Biochemist: A tyrosine on a strand of this bacterial DUF4926 domain-containing protein lies amid the site our antibody Fv covers.

The target sequence is: MNTECSQSSHFALCLNNEGYKASLEIGKLYRVIADEQATTHGLIRIVDESGEDYAFSVDRFYPIQLPQTIEAVLLTAS

The starting Fv is: VH: QVQLVQSGAEVKKPGASVKVSCKASGYTSDIIFINWVRQAPGQGLEWMGEIFSLLDVTYYDEKFQGRVTMTRDTSISTAYMELSRLRSDDTAVYYCARLILENGILKDYWGQGTTVTVSS VL: DIQMTQSPSFLSASVGDRVTITCRASQSIIIYLAWYQQKPEKAPKRLIYKATSLDSGVPSRFSGSGSGTEFTLTISSLQPEDFATYYCQQLYSLPHTFGQGTKLEIK

Backbone model:
Amino acid sequence: MNTECSQSSHFALCLNNEGYKASLEIGKLYRVIADEQATTHGLIRIVDESGEDYAFSVDRFYPIQLPQTIEAVLLTAS
Amino acid sequence: QVQLVQSGAEVKKPGASVKVSCKASGYTSDIIFINWVRQAPGQGLEWMGEIFSLLDVTYYDEKFQGRVTMTRDTSISTAYMELSRLRSDDTAVYYCARLILENGILKDYWGQGTTVTVSS
Amino acid sequence: DIQMTQSPSFLSASVGDRVTITCRASQSIIIYLAWYQQKPEKAPKRLIYKATSLDSGVPSRFSGSGSGTEFTLTISSLQPEDFATYYCQQLYSLPHTFGQGTKLEIK
């Protein structure tokens, strides 16, 4: 079991949606799912517009850190 | 072309406050981040904080927490950084920098800098 | 906080030389690194973003490489106008820390 040392972003800004225009919108924030295997292969796991998570190239995204109170609201919103 | 123009040099006494403005001219509709960076004489660059424009969320480096306020007025395309309870080691050039989303790239624009001198 | 360490702190080279500056992160920042050039009494100018991408208007003699914890800025043939101080910055996590800088002097 990993003891959590997670200071990683929970959100990322989409910069590039080429090939995924139904799944990703440029300029929109997406929730990030922690995935160490994806990270080691230059990928980032994102909950896309479908509501499912997929791994995308990290170069499509800019990582965003938010104040914890705002993150809590966004993570529970629906 | 986007240009950032900052307010003029300031001389302050310890304990005072300073408010630096940073006005954007040109096209500014996709501003994503507004950053403030300072540089003490002969020293390197020091990141102070940012405004994340999409959510109007501000983060301050812990070093400045409680003394700095970063705001903006979108109607005049101007950002502000106010630093209170000034000390002599706050003497520095203060830069604003903006990241604007243009064609899938966060393009980087810097103001000319504002010299703030804090001395008794 | 992620510490960014540049080496060397000072570098002296001749026009036409190949120059390499290294930036090391205290933990992985993936590709989220930028390189800046700063001339005396001027604002920094971004040269490279996302570790390897050349900013528009930046001469092709500048290039960036690396990922994870180790990054390199290379000037393939040094020109007189390249006299400046160079900084790396990580943009992976807050606060977005800068390296301490590398001052490049032309012989």
């Amino acid at each position: 079991m990993n003891t959590e040392c997670s200071q990683s972003s929970h959100f990322a800004l989409c910069l590039n949606n080429e090939g995924y225009k139904a799944s990703l919108e440029i300029g929109k924030l997406y929730r990030v799912i922690a995935d160490e295997q994806a990270t080691t292969h230059g990928l980032i796991r994102i909950v896309d517009e479908s509501g499912e998570d997929y791994a995308f190239s990290v170069d499509r995204f800019y990582p965003i850190q938010l104040p914890q109170t705002i993150e809590a609201v966004l993570l529970t919103a629906s | 072309q986007v240009q950032l123009v900052q307010s003029g040099a300031e001389v302050k006494k310890p304990g005072a406050s300073v408010k630096v403005s940073c006005k954007a001219s040109g096209y500014t509709s996709d501003i994503i981040f507004i950053n403030w960076v300072r540089q003490a004489p002969g020293q390197g660059l020091e990141w102070m904080g940012e405004i994340f424009s999409l959510l109007d969320v501000t983060y301050y480096d812990e070093k400045f927490q409680g003394r700095v306020t970063m705001t903006r007025d979108t109607s005049i395309s101007t950002a502000y950084m106010e630093l209170s309870r000034l000390r002599s080691d706050d003497t520095a050039v203060y830069y604003c920098a903006r990241l604007i989303l243009e064609n899938g790239i966060l393009k980087d624009y810097w103001g000319q800098g504002t010299t703030v001198t804090v001395s008794s | 906080d992620i510490q960014m360490t540049q080496s060397p702190s000072f570098l002296s080279a001749s026009v036409g030389d190949r120059v390499t500056i290294t930036c090391r992160a205290s933990q992985s920042i993936i590709i989220y690194l930028a390189w800046y050039q700063q001339k005396p009494e001027k604002a920094p100018k971004r040269l490279i973003y996302k570790a390897t991408s050349l900013d528009s208007g930046v001469p092709s003699r500048f290039s960036g490489s690396g990922s994870g914890t180790e990054f390199t800025l290379t000037i393939s043939s040094l020109q007189p106008e390249d006299f400046a101080t160079y900084y790396c910055q990580q943009l992976y996590s807050l606060p977005h820390t800068f390296g301490q800088g590398t001052k490049l002097e032309i012989k």

Structural biologist: That is target Y62, met by heavy F33, heavy L106 and light L91, numbering sequentially along each chain. The heavy loops also cover hydrophobic target residues such as L13, L29 and I64, while the light loops reach target V58, D59, F61, P63 and Q65. Every structure and effect here comes from comparing computed models, with nothing measured.

Biochemist: What happens with L to E at light position 91?

Structural biologist: It is predicted to boost binding, and this mutant becomes the incumbent. The CDR-L3 glutamate rests against target Y62 as the leucine does. Nearby, light Y32 gains contact with target V58, and light S93 gains a hydrogen bond to target Q65, so the benefit may be indirect.

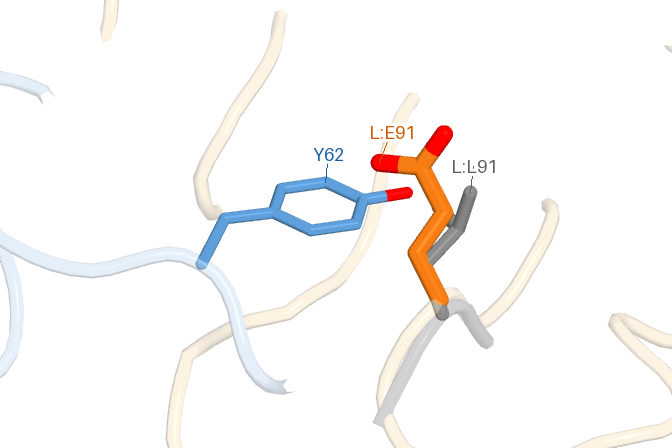
L to E at light position 91 beside target Y62, with the old side chain gray, the new one orange and the target blue. In every panel, a dashed line is a polar contact in that particular model; a bond that most other predictions lack is treated as absent in the text.

Biochemist: And I to H at light position 31, Y to I at light 32 and L to N at light 94?

Structural biologist: A large predicted loss. Light H31 and N94 add hydrogen bonds to target D59 and Q65, respectively. However, isoleucine at light 32, in CDR-L1, keeps only the contact with target P63, giving up the tyrosine's bonds to the backbone of target V58 and F61. That is a plausible cause, though it isn't isolated.

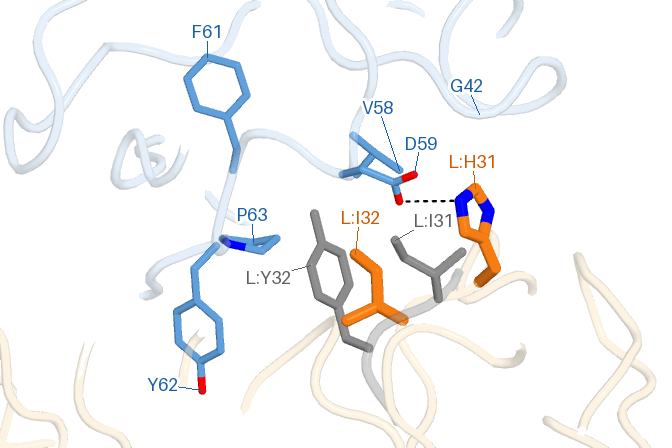
Y to I at light position 32 and I to H at light 31, near target V58, D59, F61 and P63.

Biochemist: What about Y to H at light position 32 alone?

Structural biologist: That is predicted to weaken binding. Histidine still lies against target P63, but the backbone bonds disappear, as does the bond from light S93 to target Q65. The smaller ring probably cannot reach as far as tyrosine's hydroxyl.

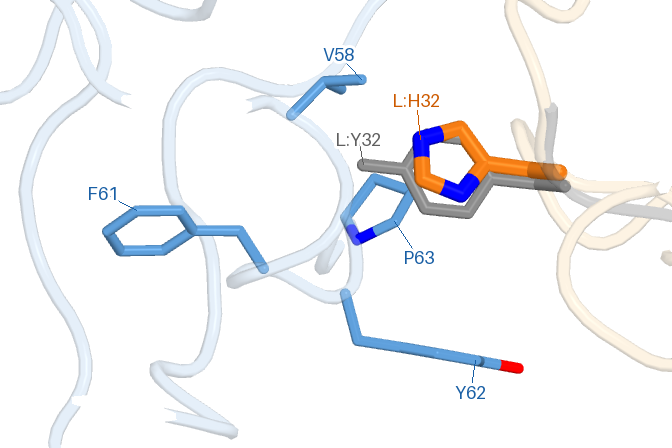
Y to H at light position 32, with target V58, F61, Y62 and P63.

Biochemist: Take L to I at heavy position 106, I to V at light 30 and K to V at light 50.

Structural biologist: This mutant is expected to be a much weaker binder. Heavy I106 in CDR-H3 still meets target L15 and Y62, but neither valine holds on to the target. Light 30 leaves target V58, and light 50 in CDR-L2 loses its bond to the backbone of target D59. The shortened light side chains seem the likelier cause.

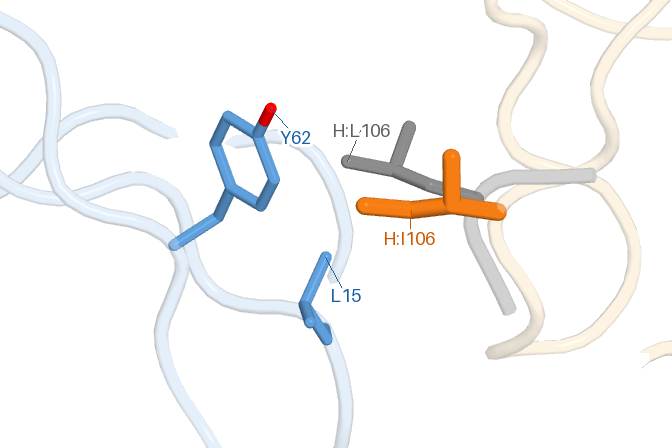
L to I at heavy position 106, with target L15 and Y62.

Biochemist: How does Y to E at light position 32 fare?

Structural biologist: It is predicted to be very harmful. Glutamate gives up all the tyrosine's contacts and merely grazes target Q65. Light I30 also loses target V58, while light I31 and K50 lose interactions with target D59. A carboxylate cannot donate hydrogen bonds to backbone carbonyls, and that nearby aspartate may repel it.

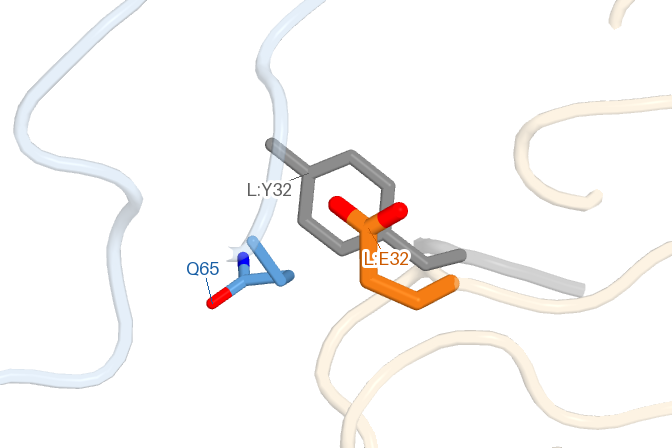
Y to E at light position 32 near target Q65, with the old binder laid onto the new pose.

Biochemist: And F to L at heavy position 52 with E to F at light 91?

Structural biologist: Predicted binding is about unchanged, so the incumbent stays. In CDR-H2, leucine keeps target I64 but loses L29 and L66. Light F91 meets target P63 as well as Y62, while light Y32 loses its bond to target F61. Gains and losses may cancel.

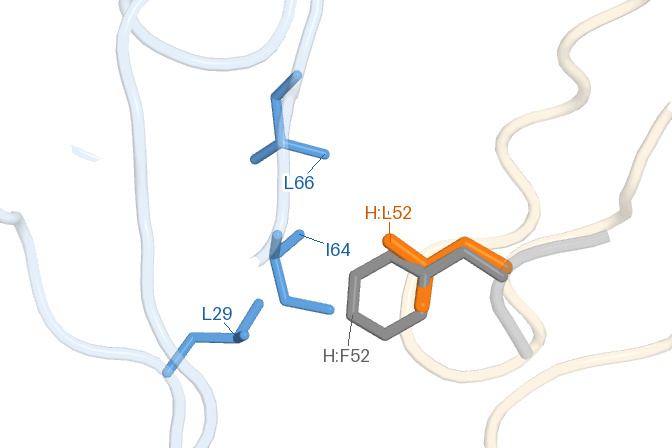
F to L at heavy position 52, with target L29, I64 and L66.

Biochemist: What of V to D at heavy position 57, Y to L at light 92 and S to Q at light 93?

Structural biologist: Together they are predicted to diminish binding. Heavy D57 stays against target P67 and I70, placing a charge on a nonpolar surface, which is probably costly. Light L92 settles against target P63, but light Q93 lacks the serine's bond to target Q65. The blame could be shared.

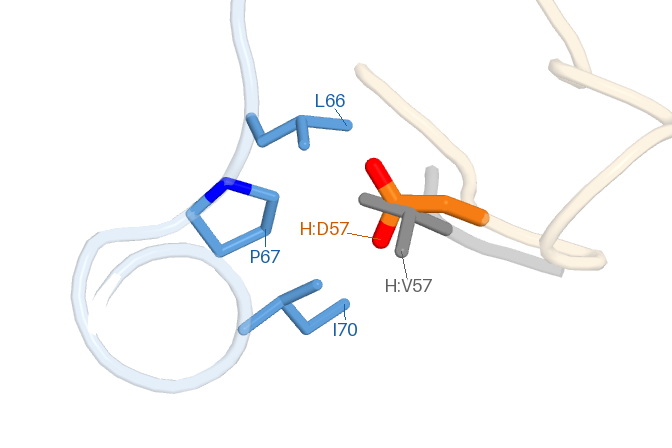
V to D at heavy position 57, with target L66, P67 and I70.

Biochemist: Consider I to E at heavy position 32, F to V at heavy 33 and Y to V at light 32.

Structural biologist: The predicted loss is large. In CDR-H1, heavy 32 lets go of target L13, and heavy 33 keeps target Y62 but loses I64. Light V32 only brushes target P63 and makes no backbone bonds. Both chains give up contacts, so no single replacement can be blamed.

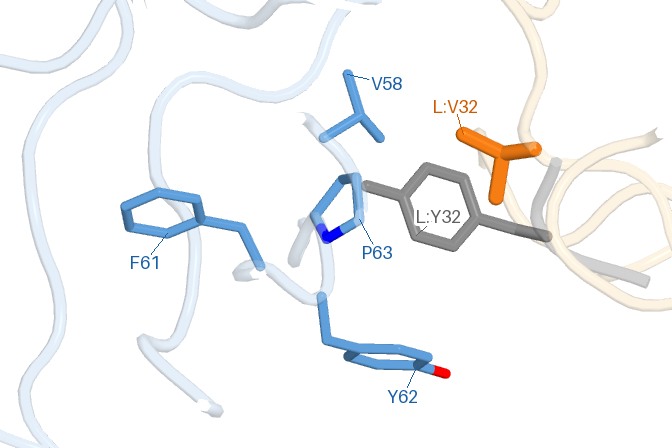
Y to V at light position 32, with target V58, F61, Y62 and P63.

Biochemist: And Y to L at light position 32 with L to F at light 94?

Structural biologist: That pair is predicted to weaken binding greatly. Light F94 preserves the interactions with target Q65, including a hydrogen bond from its own backbone. Light L32 meets target P63 but has no polar tip for V58 and F61. Hydrophobic bulk alone seems a poor substitute for tyrosine.

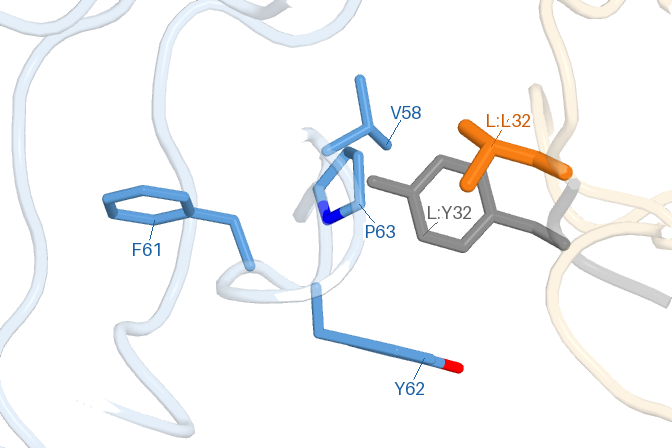
Y to L at light position 32, with target V58, F61, Y62 and P63.

Biochemist: What about I to V at heavy position 31, D to A at heavy 108 and S to R at light 93?

Structural biologist: A predicted gain, and all three enter the incumbent. Light R93 lies against target Q65 in place of the serine's hydrogen bond. Neither heavy position has a lasting contact with the target before or after, so the contacts don't readily explain the improvement.

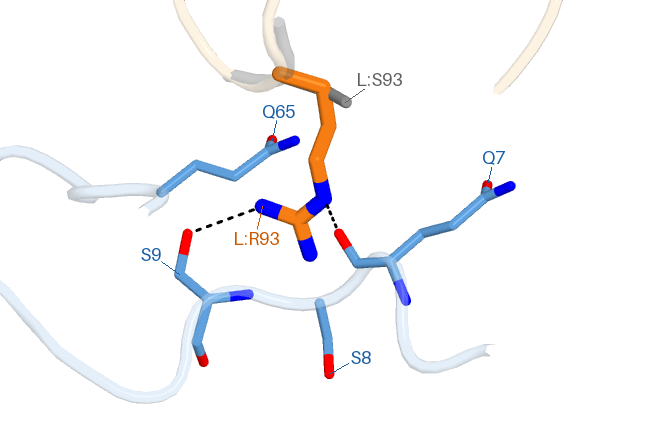
S to R at light position 93, with target Q7, S8, S9 and Q65.

Biochemist: How about Y to K at light position 32?

Structural biologist: It is predicted to diminish binding sharply. Lysine keeps the backbone bonds to target V58 and F61 and the contact with P63, so those alone are insufficient. Elsewhere, light K50 and E91 lose hydrogen bonds to target D59 and Y62, respectively, and heavy L55 leaves target L29. Perhaps the rigid, neutral ring organizes its neighbors as a flexible cation cannot.

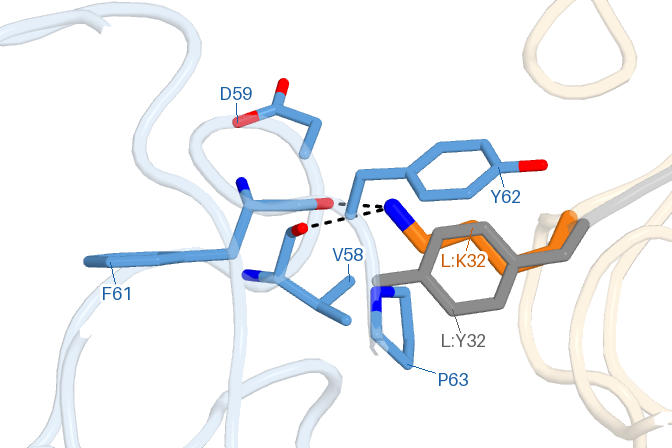
Y to K at light position 32, with target V58, D59, F61, Y62 and P63.

Biochemist: And I to V at heavy position 32 with E to I at heavy 102?

Structural biologist: This mutant is expected to be a stronger binder and becomes the incumbent. Heavy 32 withdraws from target L13, while heavy V31 and F33 gain contact with it, suggesting that CDR-H1 resettles. Heavy 102 in CDR-H3 has no persistent target contact either way, and the credit cannot be divided.

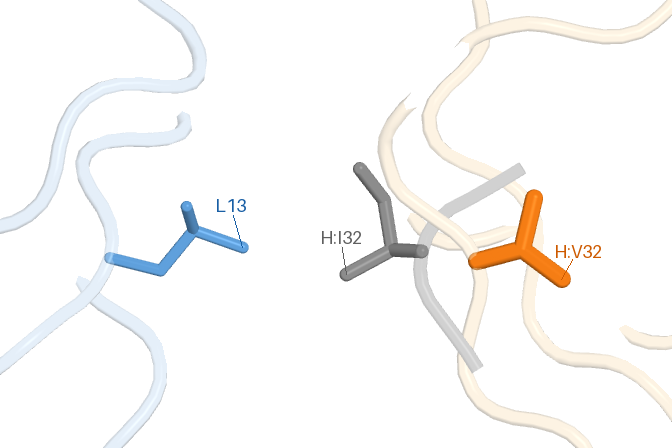
I to V at heavy position 32, with target L13.

Biochemist: Take T to N at heavy position 28 and R to S at light 93.

Structural biologist: They are predicted to be harmless but bring no gain, so the incumbent stands. Heavy 28 in CDR-H1 stays off the interface, and light S93 hydrogen-bonds to target Q7 and Q65. Arginine therefore seems dispensable there.

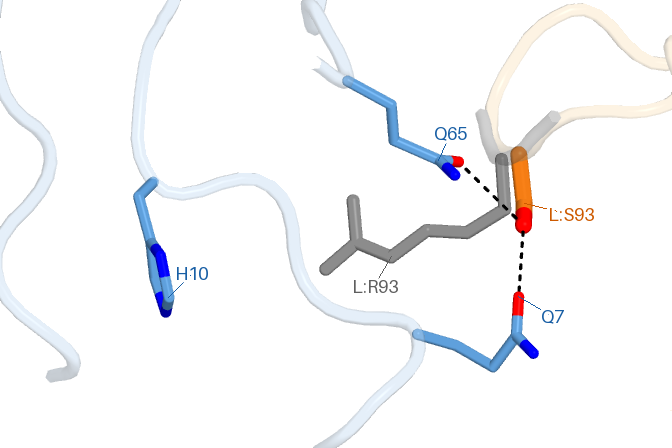
R to S at light position 93, with target Q7, H10 and Q65.

Biochemist: What of Y to E at light position 32 combined with H to L at light 96?

Structural biologist: A predicted loss. Glutamate reaches target P63 this time, but again lacks the tyrosine's backbone bonds. Light 96 loses a glancing contact with target Y62, and light K50 shifts its backbone bond from target D59 to F61, apparently without making up the difference.

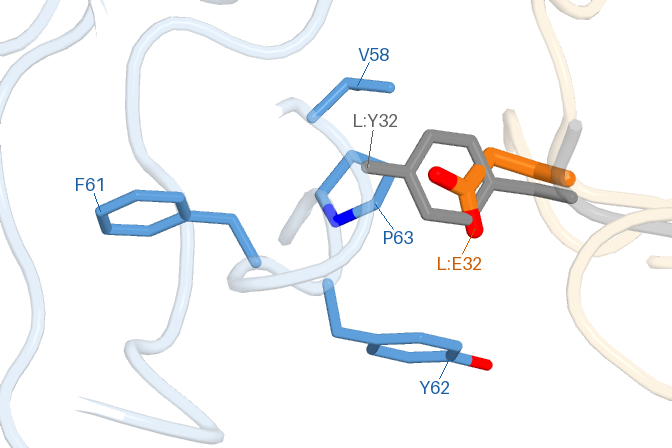
Y to E at light position 32, with target V58, F61, Y62 and P63.

Biochemist: And F to Y at heavy position 33, L to R at heavy 99 and R to Y at light 93?

Structural biologist: That combination is predicted to be very harmful. Heavy Y33 keeps target Y62 and I64 but loses L13. Heavy R99 in CDR-H3 bonds to target Y62, and light Y93 meets target Q7. Burying a charge and a hydroxyl beside the hydrophobic strands may cost more than the new bond returns.

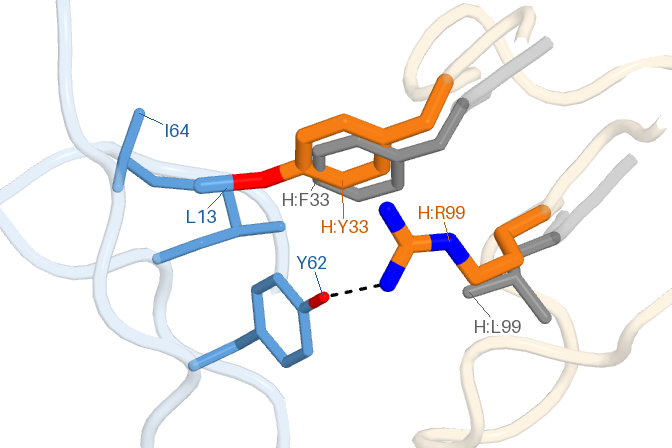
F to Y at heavy position 33 and L to R at heavy 99, with target L13, Y62 and I64.

Biochemist: Consider F to L at heavy position 33, L to Q at heavy 101 and H to V at light 96.

Structural biologist: The mutant is expected to be a weaker binder. Heavy 33 again loses target L13, heavy Q101 only skims target L15 where leucine sits firmly, and light V96 is out of reach of target Y62. Thinner hydrophobic coverage is a reasonable explanation, although heavy L106 picks up target L13.

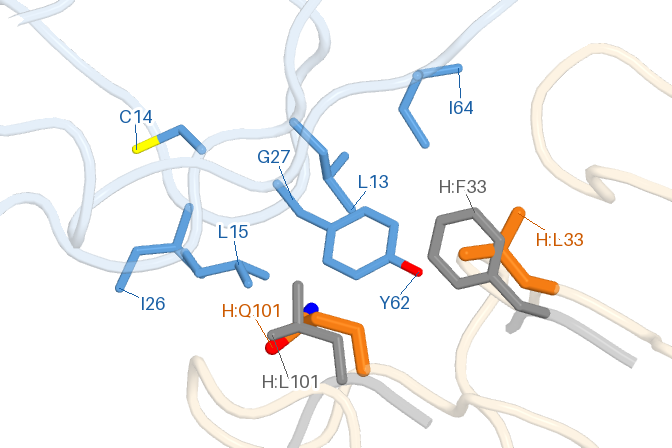
F to L at heavy position 33 and L to Q at heavy 101, with target L13, L15, Y62 and I64.

Biochemist: What does I to V at light position 31 do?

Structural biologist: It is predicted to weaken binding. Isoleucine spans target V58 and D59, whereas valine, one carbon smaller, only grazes V58. That extra reach from CDR-L1 appears to matter.

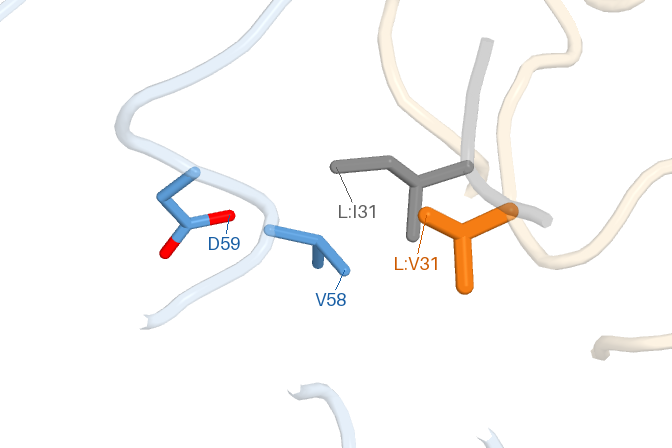
I to V at light position 31, with target V58 and D59.

Biochemist: And V to I at heavy position 32, K to H at heavy 107 and E to H at light 91?

Structural biologist: The predicted effect is neutral, and none is kept. Neither heavy position engages the target, and light H91 sits against target Y62 as glutamate does. Heavy F52 gains target L66 and light R93 gains target H10, perhaps offsetting the bond that light Y32 loses to target F61.

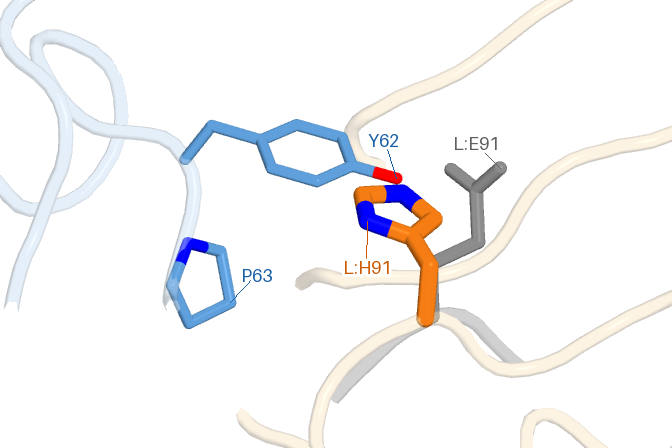
E to H at light position 91, with target Y62 and P63.

Biochemist: Which design comes out best overall?

Structural biologist: The incumbent carrying heavy V31, V32, I102 and A108 with light E91 and R93. It is expected to be a much stronger binder than the start, and its interface is modelled with confidence.

Its sequence is: VH: QVQLVQSGAEVKKPGASVKVSCKASGYTSDVVFINWVRQAPGQGLEWMGEIFSLLDVTYYDEKFQGRVTMTRDTSISTAYMELSRLRSDDTAVYYCARLILINGILKAYWGQGTTVTVSS VL: DIQMTQSPSFLSASVGDRVTITCRASQSIIIYLAWYQQKPEKAPKRLIYKATSLDSGVPSRFSGSGSGTEFTLTISSLQPEDFATYYCQQEYRLPHTFGQGTKLEIK

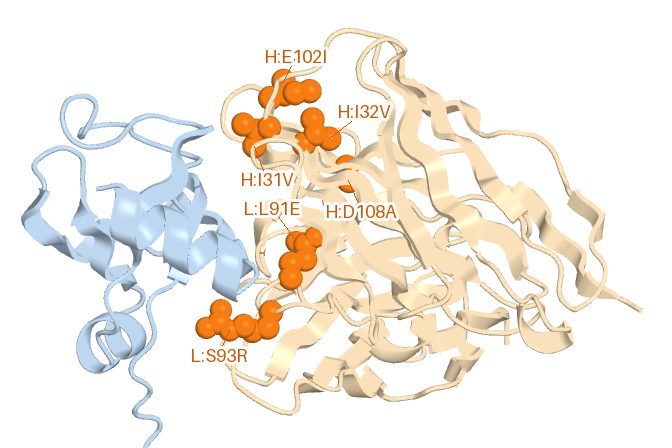
The final complex, with the target pale blue, the binder pale orange and side chains that differ from the start as orange spheres.

Biochemist: So what does this target want from a binder?

Structural biologist: Above all, the predictions favor tyrosine at light 32, with its ring against target P63 and its hydroxyl at the backbone of target V58 and F61. Every mutant lacking it fares worse. They also favor isoleucine over valine at light 31 and, less directly, keeping light I30 and K50 beside target V58 and D59. Against target Y62, light 91 does better with glutamate than leucine, though phenylalanine and histidine are tolerated in combinations.

On the heavy side, where the evidence comes from combined replacements, they favor hydrophobic side chains: heavy F33 across target L13, Y62 and I64, heavy L101 and L106 at target L15, and heavy V57 at target P67 and I70. They argue against putting charged or polar groups on that surface, shortening the CDR-L1 side chains, or assuming that an added hydrogen bond makes a better design.